# A minibinder interface on a MerR-type domain

The target was an HTH merR-type domain-containing protein from *Kibdelosporangium phytohabitans*.

Target sequence: MIDSQFTYTVSEVAEQSGVAASAIRFYEKHGIITGTRTSGNQRRFTEDAACRVKVARVAQRIGYKVAEIADLLDGLPNNPKTEDWQRLHDDLIKEAEKRIAEINAQLAALKTGDKLCELPGSPTLS

Starting binder: PSRIKRILDAIADVLFLAAWRLEDEVRRSSSASSARLRAELEYLERLLDRVYDELDRYEEEEEEQ

Backbone model:
């Protein structure tokens, strides 16, 4: 239990992960990180929260939606070990490669002269 | 939750996603246009902070009841 203590403030997680404090509140709201409230009604987070936020930002750049990021991170245990982070890292690489392949397929279709749209009355030139 | 809290919740989501897209535009923009985009991003982040502060007030009131 000591390894999963809720001790880090919003400001500490934001600073450790390099994001605005508002992003920490957004990520908590959407289940990307888990927080609790002190008796003084202040938010506290686990020691792995900053790493979860860093992963969330990478996944967002790859094209994950917020709900998909929450699902991805929900697969981690409460105190992830190096192996847990490595599996997640590998999954992100695979997903990024898949999305690159999909974009390349669209690019190839464009290069073969496939028409994007041909609508009657469309203002295509003027 | 109250109707106002639900509206603020939705506004917070819209503002965060807008700030995220604007941040991406700042990263991709040339130096000439990026200063204006950064100022707009900063404004959105300040607005989002205020919305979350107001949401915290509603959450505190619910816990006291």
């Amino acid at each position: 239990m000591i390894d999963s203590q809720f001790t880090y403030t919003v400001s500490e997680v934001a600073e450790q992960s390099g994001v605005a404090a508002s992003a920490i509140r957004f990520y908590e709201k959407h289940g990307i990180i888990t927080g609790t409230r002190t008796s003084g009604n202040q938010r506290r987070f686990t020691e792995d929260a900053a790493c979860r936020v860093k992963v969330a930002r990478v996944a967002q750049r790859i094209g994950y939606k917020v709900a998909e990021i929450a699902d991805l991170l929900d697969g981690l245990p409460n105190n992830p070990k190096t192996e847990d982070w490595q599996r997640l890292h590998d999954d992100l690489i695979k997903e990024a490669e898949k999305r690159i392949a999909e974009i390349n397929a669209q690019l190839a279709a464009l290069k073969t002269g496939d028409k994007l749209c041909e609508l009657p009355g469309s203002p295509t030139l003027s | 939750p109250s109707r106002i809290k639900r509206i603020l919740d939705a506004i917070a989501d819209v503002l965060f996603l807008a700030a995220w897209r604007l941040e991406d535009e700042v990263r991709r923009s040339s130096s000439a246009s990026s200063a204006r985009l950064r100022a707009e991003l900063e404004y959105l982040e300040r607005l989002l902070d205020r919305v979350y502060d107001e949401l915290d007030r509603y959450e505190e009131e619910e816990e006291e009841q």

All structures and binding changes here were computed predictions of each variant's interface, not measurements.

## The target helix bearing Ser22 and Phe26

Step 1 combined F16L and D49N. The binder's Phe16, on its first helix, lay against the target's Ala23, Phe26 and Tyr27, while Asp49, on its second, grazed Ser22. The resulting design was predicted to bind about as tightly as the starting one, which remained the current lead. Leu16 met Ser22, Ala23 and Phe26, and the binder's Trp20 gained contact with Ala23 and Phe26, perhaps making up for the missing ring.

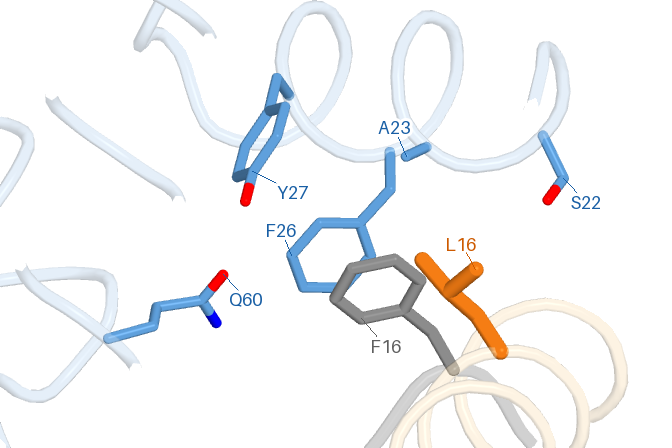
F16L near the target's Ser22, Ala23, Phe26 and Tyr27, with old side chains gray, new ones orange and target residues blue in all close-ups. Throughout, dashed lines are the polar contacts of just the one model drawn; the text counts only contacts that most of the models share.

Step 2 introduced Y52L and E63A. The binder's Tyr52 touched the target's Ser22 and Arg25, with a backbone hydrogen bond to the latter, and Glu63 only brushed Arg37 and Asn41. The model showed far tighter binding, and this design became the current lead. Leu52 rested on Arg25, Ala63 had no lasting contact, and the binder's Phe16 now reached the target's Gln60. The smaller leucine may have let the helices settle better, though neither change was tested alone.

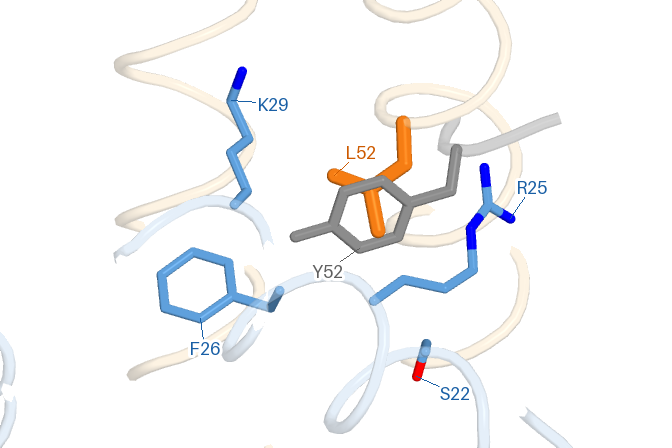
Y52L beside the target's Ser22, Arg25, Phe26 and Lys29.

## The binder's second helix and the target's Ser22 and Arg25

Step 3 made D53N at a binder aspartate that formed a salt bridge with the target's Arg25. Following this change, predicted binding was greatly reduced. The model could not place the binder reliably. Asparagine keeps the size of aspartate but lacks its charge, so the ion pair was probably what mattered.

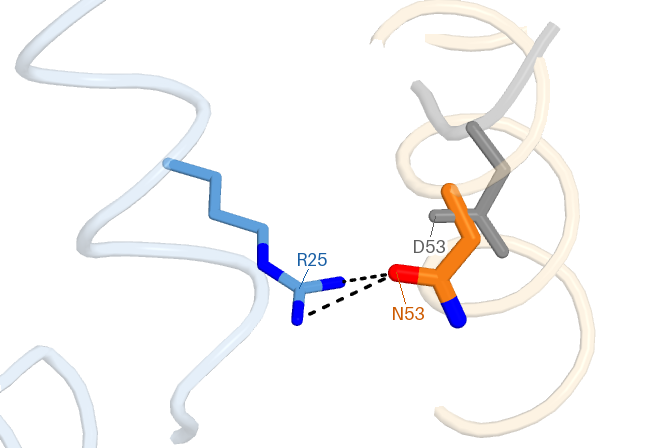
D53N beside the target's Arg25.

Step 4 paired F16I with L48S. The binder's Phe16 nestled among the target's Ala23, Phe26, Tyr27, Gln60 and Val66, and Leu48 covered Ser22 and Phe26. The resulting design was predicted to bind far more loosely than the current lead. No dependable arrangement emerged. Both changes removed nonpolar surface around Phe26, and either could have been responsible.

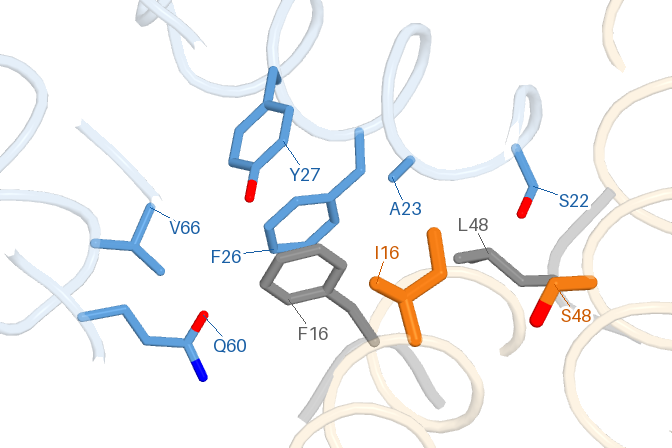
F16I and L48S near the target's Ser22, Ala23, Phe26 and Tyr27.

Step 5 brought in L48Y and D49I. The binder's Leu48 leaned on the target's Ser22 and Phe26, while Asp49 touched Ser22 and paired with Arg25. The model showed much looser binding. With the binder's position uncertain, added bulk and lost charge could not be told apart as causes.

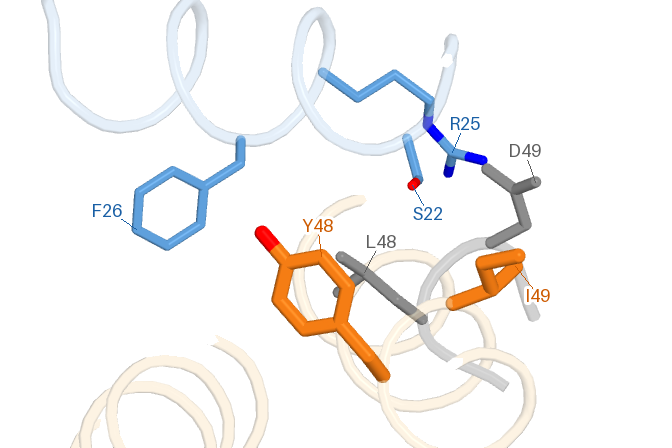
L48Y and D49I near the target's Ser22, Arg25 and Phe26.

Step 6 tested L48Y alone, at the same contact with the target's Ser22 and Phe26. Following this change, predicted binding fell sharply. The complex was again poorly defined, so tyrosine alone sufficed to explain the previous result. Its long, rigid side chain probably did not fit the space that leucine filled.

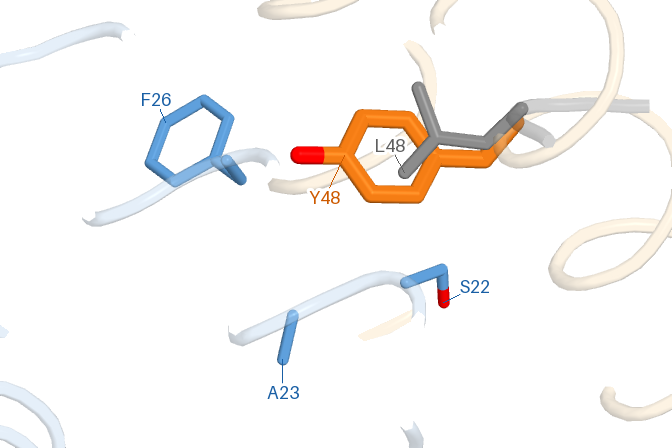
L48Y near the target's Ser22, Ala23 and Phe26.

## The acidic face of the second helix

Step 7 evaluated E59M and E60D. The binder's Glu59 skimmed the target's Arg37, and Glu60 hydrogen-bonded to Asn41. The resulting design was predicted to bind about as tightly as the current lead and was not kept. Met59 found no regular partner, and Asp60 only brushed Arg37 and Asn41. Either these peripheral changes mattered little or their effects cancelled.

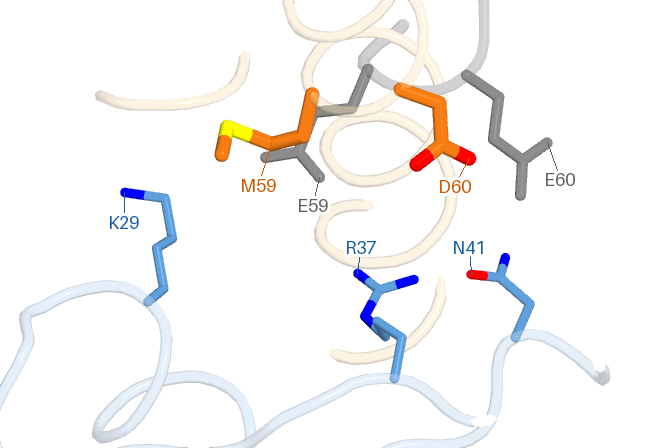
E59M and E60D near the target's Lys29, Arg37 and Asn41.

Step 8 introduced D53A and D56F. Both binder aspartates formed salt bridges with the target's Arg25, and Asp56 also paired with Arg43. The model showed far weaker binding. It gave no trustworthy placement, plausibly because nonpolar side chains left these arginines without compensating charges.

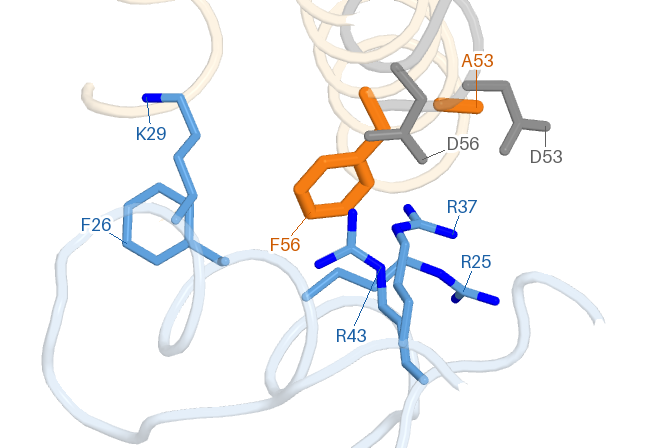
D53A and D56F near the target's Arg25, Arg37 and Arg43.

Step 9 made D49H, where the binder's aspartate touched the target's Ser22 and paired with Arg25. Following this change, predicted binding was greatly reduced. No clear bound arrangement remained. Because asparagine had been tolerated in step 1, albeit in another background, the rigid ring may have mattered more than the lost charge.

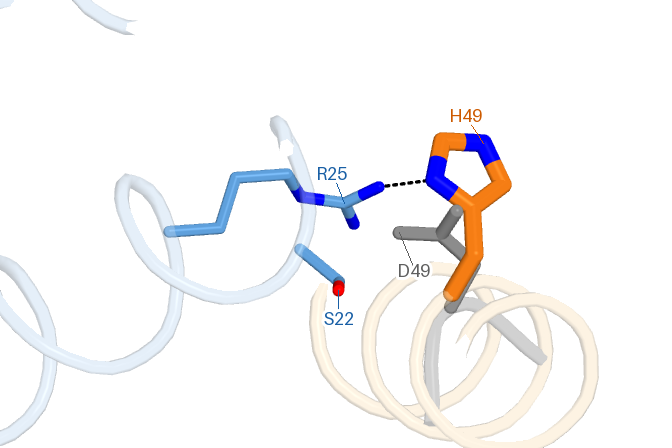
D49H beside the target's Ser22 and Arg25.

## The Phe26 pocket and the Arg37 edge of the target

Step 10 evaluated F16V, replacing the binder ring that spanned the target's Ala23, Phe26, Tyr27, Gln60 and Val66. The resulting design was predicted to be a much looser binder than the current lead. Val16 reached only Phe26, and salt bridges from the binder's Asp9 to Lys29 and Asp56 to Arg43 disappeared. Valine was probably too short to fill the pocket.

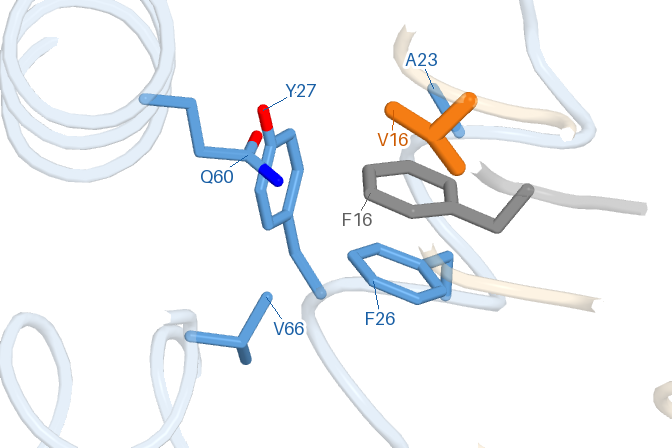
F16V among the target's Ala23, Phe26, Tyr27, Gln60 and Val66.

Step 11 introduced E60D alone, shortening the binder glutamate that hydrogen-bonded to the target's Asn41. The model showed tighter binding, and the design became the current lead. Asp60 formed a salt bridge with Arg37, suggesting that the shorter side chain positioned its charge better. In step 7, the accompanying E59M may have masked this benefit.

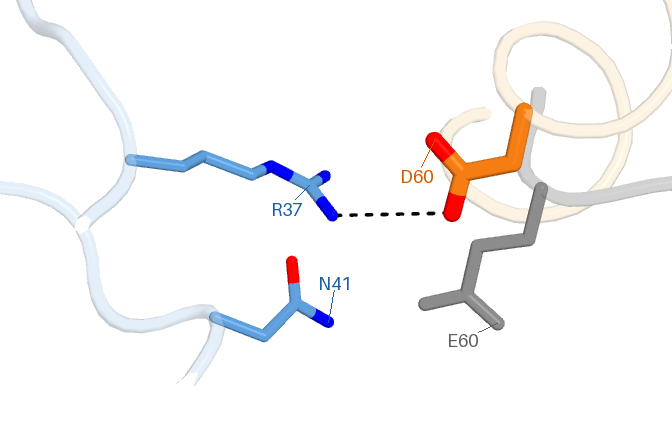
E60D near the target's Arg37 and Asn41.

Step 12 made F16H in the binder, at the ring enclosed by the target's Ala23, Phe26, Tyr27, Gln60 and Val66. Following this change, predicted binding dropped steeply. His16 retained Phe26 and Tyr27 and hydrogen-bonded to Gln60, but lost Ala23 and Val66. A smaller, polar ring apparently could not replace the broad nonpolar contact.

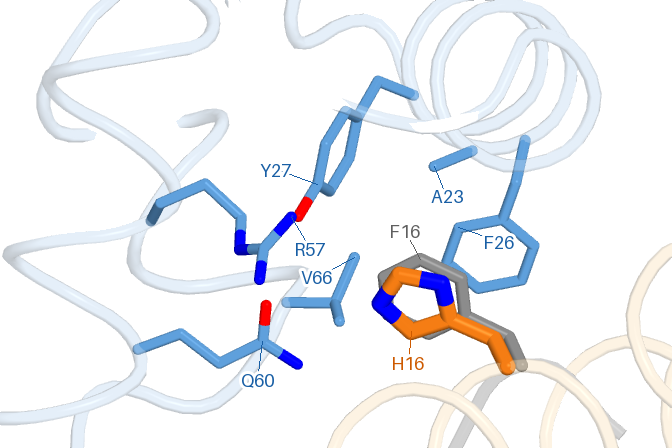
F16H among the target's Ala23, Phe26, Tyr27, Gln60 and Val66.

## The target's arginines

Step 13 evaluated R27Y with L55I. The binder's Arg27 sat close to the like-charged target Arg61, and Leu55 rested against Lys29. The resulting design was predicted to bind far more loosely than the current lead. Tyr27 of the binder lay against Arg61, but Ile55 scarcely reached Lys29, and Phe16 lost contact with the target's Gln60. Poorer packing may have outweighed any relief of repulsion, though neither change was isolated.

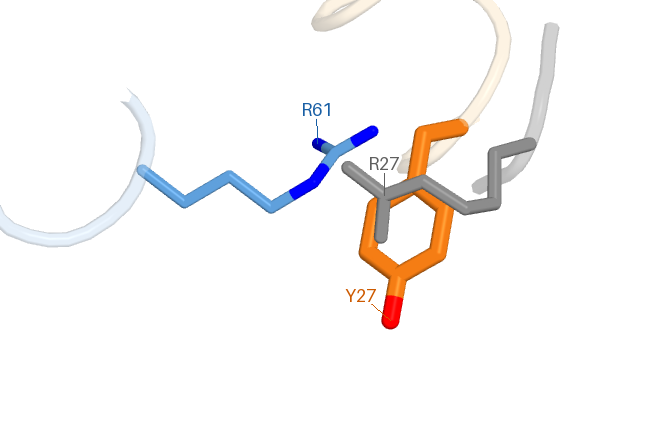
R27Y beside the target's Arg61.

Step 14 introduced E23R and D56E. The binder's Glu23 paired with the target's Arg57, and Asp56 with Arg25, Arg37 and Arg43. The model showed much weaker binding. Glu56 kept those partners, but Arg23 merely grazed the target's Ala20, and the binder's Asp60 lost Arg37. Reversing the charge opposite Arg57 was the likelier cause, although the longer Glu56 may have disturbed Asp60.

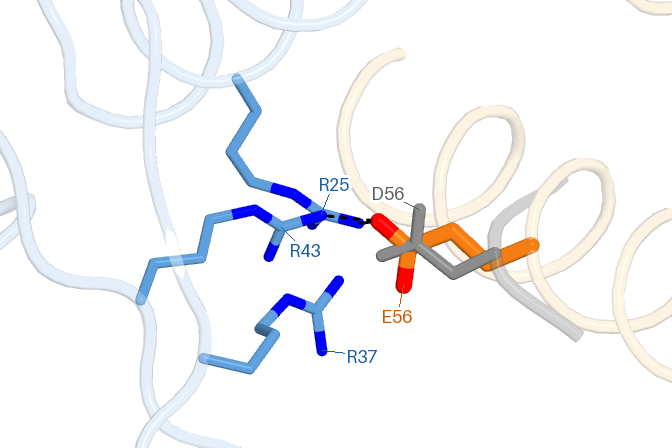
D56E near the target's Arg25, Arg37 and Arg43.

Step 15 revisited D53N in the current lead, where the binder's Asp53 still paired with the target's Arg25. Following this change, predicted binding was again greatly reduced. Asn53 hydrogen-bonded to Arg25, while the binder's Asp49 lost Ser22 and Asp60 lost Arg37. A neutral hydrogen bond seemed a poor substitute for the salt bridge.

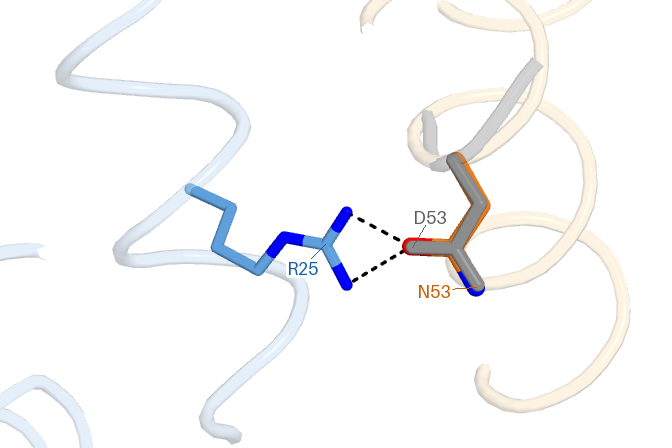
D53N next to the target's Arg25.

## The flanks of the target's Phe26

Step 16 evaluated D13T and D24Q. The binder's Asp13 lay against the target's Phe26 and hydrogen-bonded to His30, while Asp24 had only glancing contact with Arg61. The resulting design was predicted to bind more tightly and became the current lead. Thr13 stayed on Phe26, and Gln24 remained marginal. The binder's Asp9 switched from Lys29 to His30, and Leu52 and Asp56 engaged Lys29. An uncharged threonine may have suited the aromatic ring better, but credit belonged to the pair.

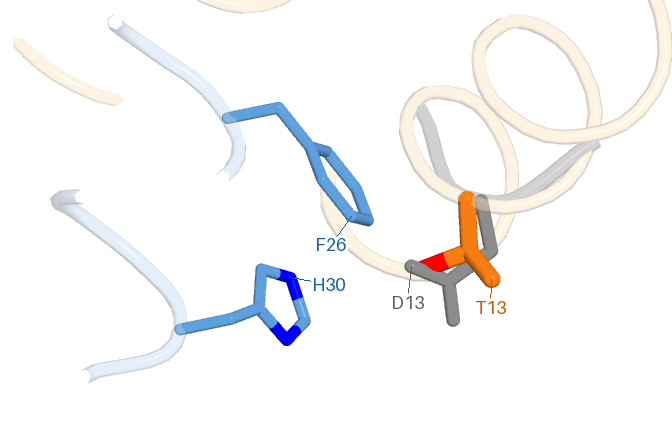
D13T near the target's Phe26 and His30.

Step 17 introduced T13M and D49M. The binder's Thr13 touched the target's Phe26, while Asp49 contacted Ser22 and held Arg25 through a salt bridge and a backbone hydrogen bond. The model showed roughly steady binding, and the current lead stayed. Met13 reached Phe26 and Val66, and Met49 lay along Ala21, Ser22 and Arg25. This added packing may have balanced the lost polar bonds and the loss of the binder's Leu48 contact with Phe26.

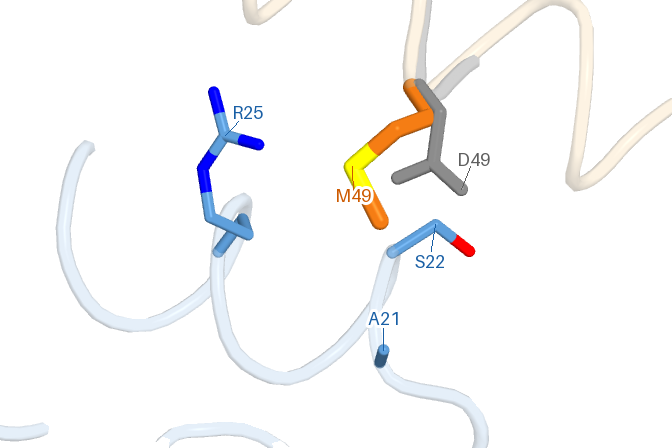
D49M near the target's Ala21, Ser22 and Arg25.

## What the target wanted

The best design came from step 16 and carried D13T, D24Q, Y52L, E60D and E63A. It had a confidently modelled interface and was predicted to bind far more tightly than the starting binder.

Final binder: PSRIKRILDAIATVLFLAAWRLEQEVRRSSSASSARLRAELEYLERLLDRVLDELDRYEDEEAEQ

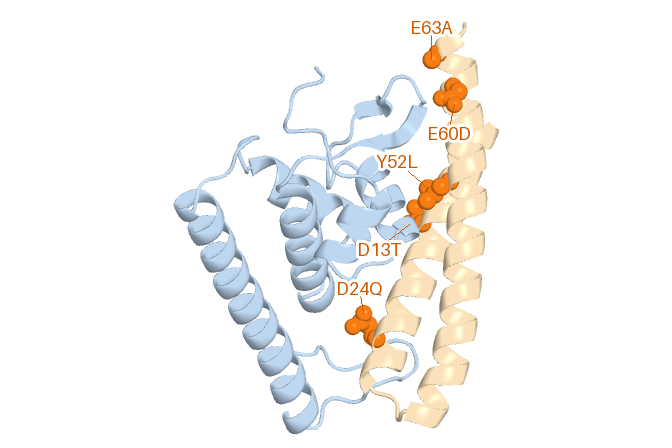
The final complex, with the target pale blue, the binder pale orange and side chains differing from the start as orange spheres.

The predictions favored a nonpolar center around the target's Phe26, built from the binder's Phe16, Leu48 and Leu52, with Thr13 and Leu55 at its margins. Position 16 needed a large hydrophobic side chain, leucine having been tolerated only in an early paired change. The binder's Trp20, never varied, covered the target's Arg57, Gln60 and Arg61.

Around that center, the predictions favored acidic binder residues facing the target's positive charges: Asp53 at Arg25, Asp60 at Arg37 and, on evidence from paired changes, Asp56 among Arg25, Lys29 and Arg37, and Glu23 at Arg57. They disfavored neutralizing position 53, placing valine or histidine at 16, and putting tyrosine at 48 or histidine at 49.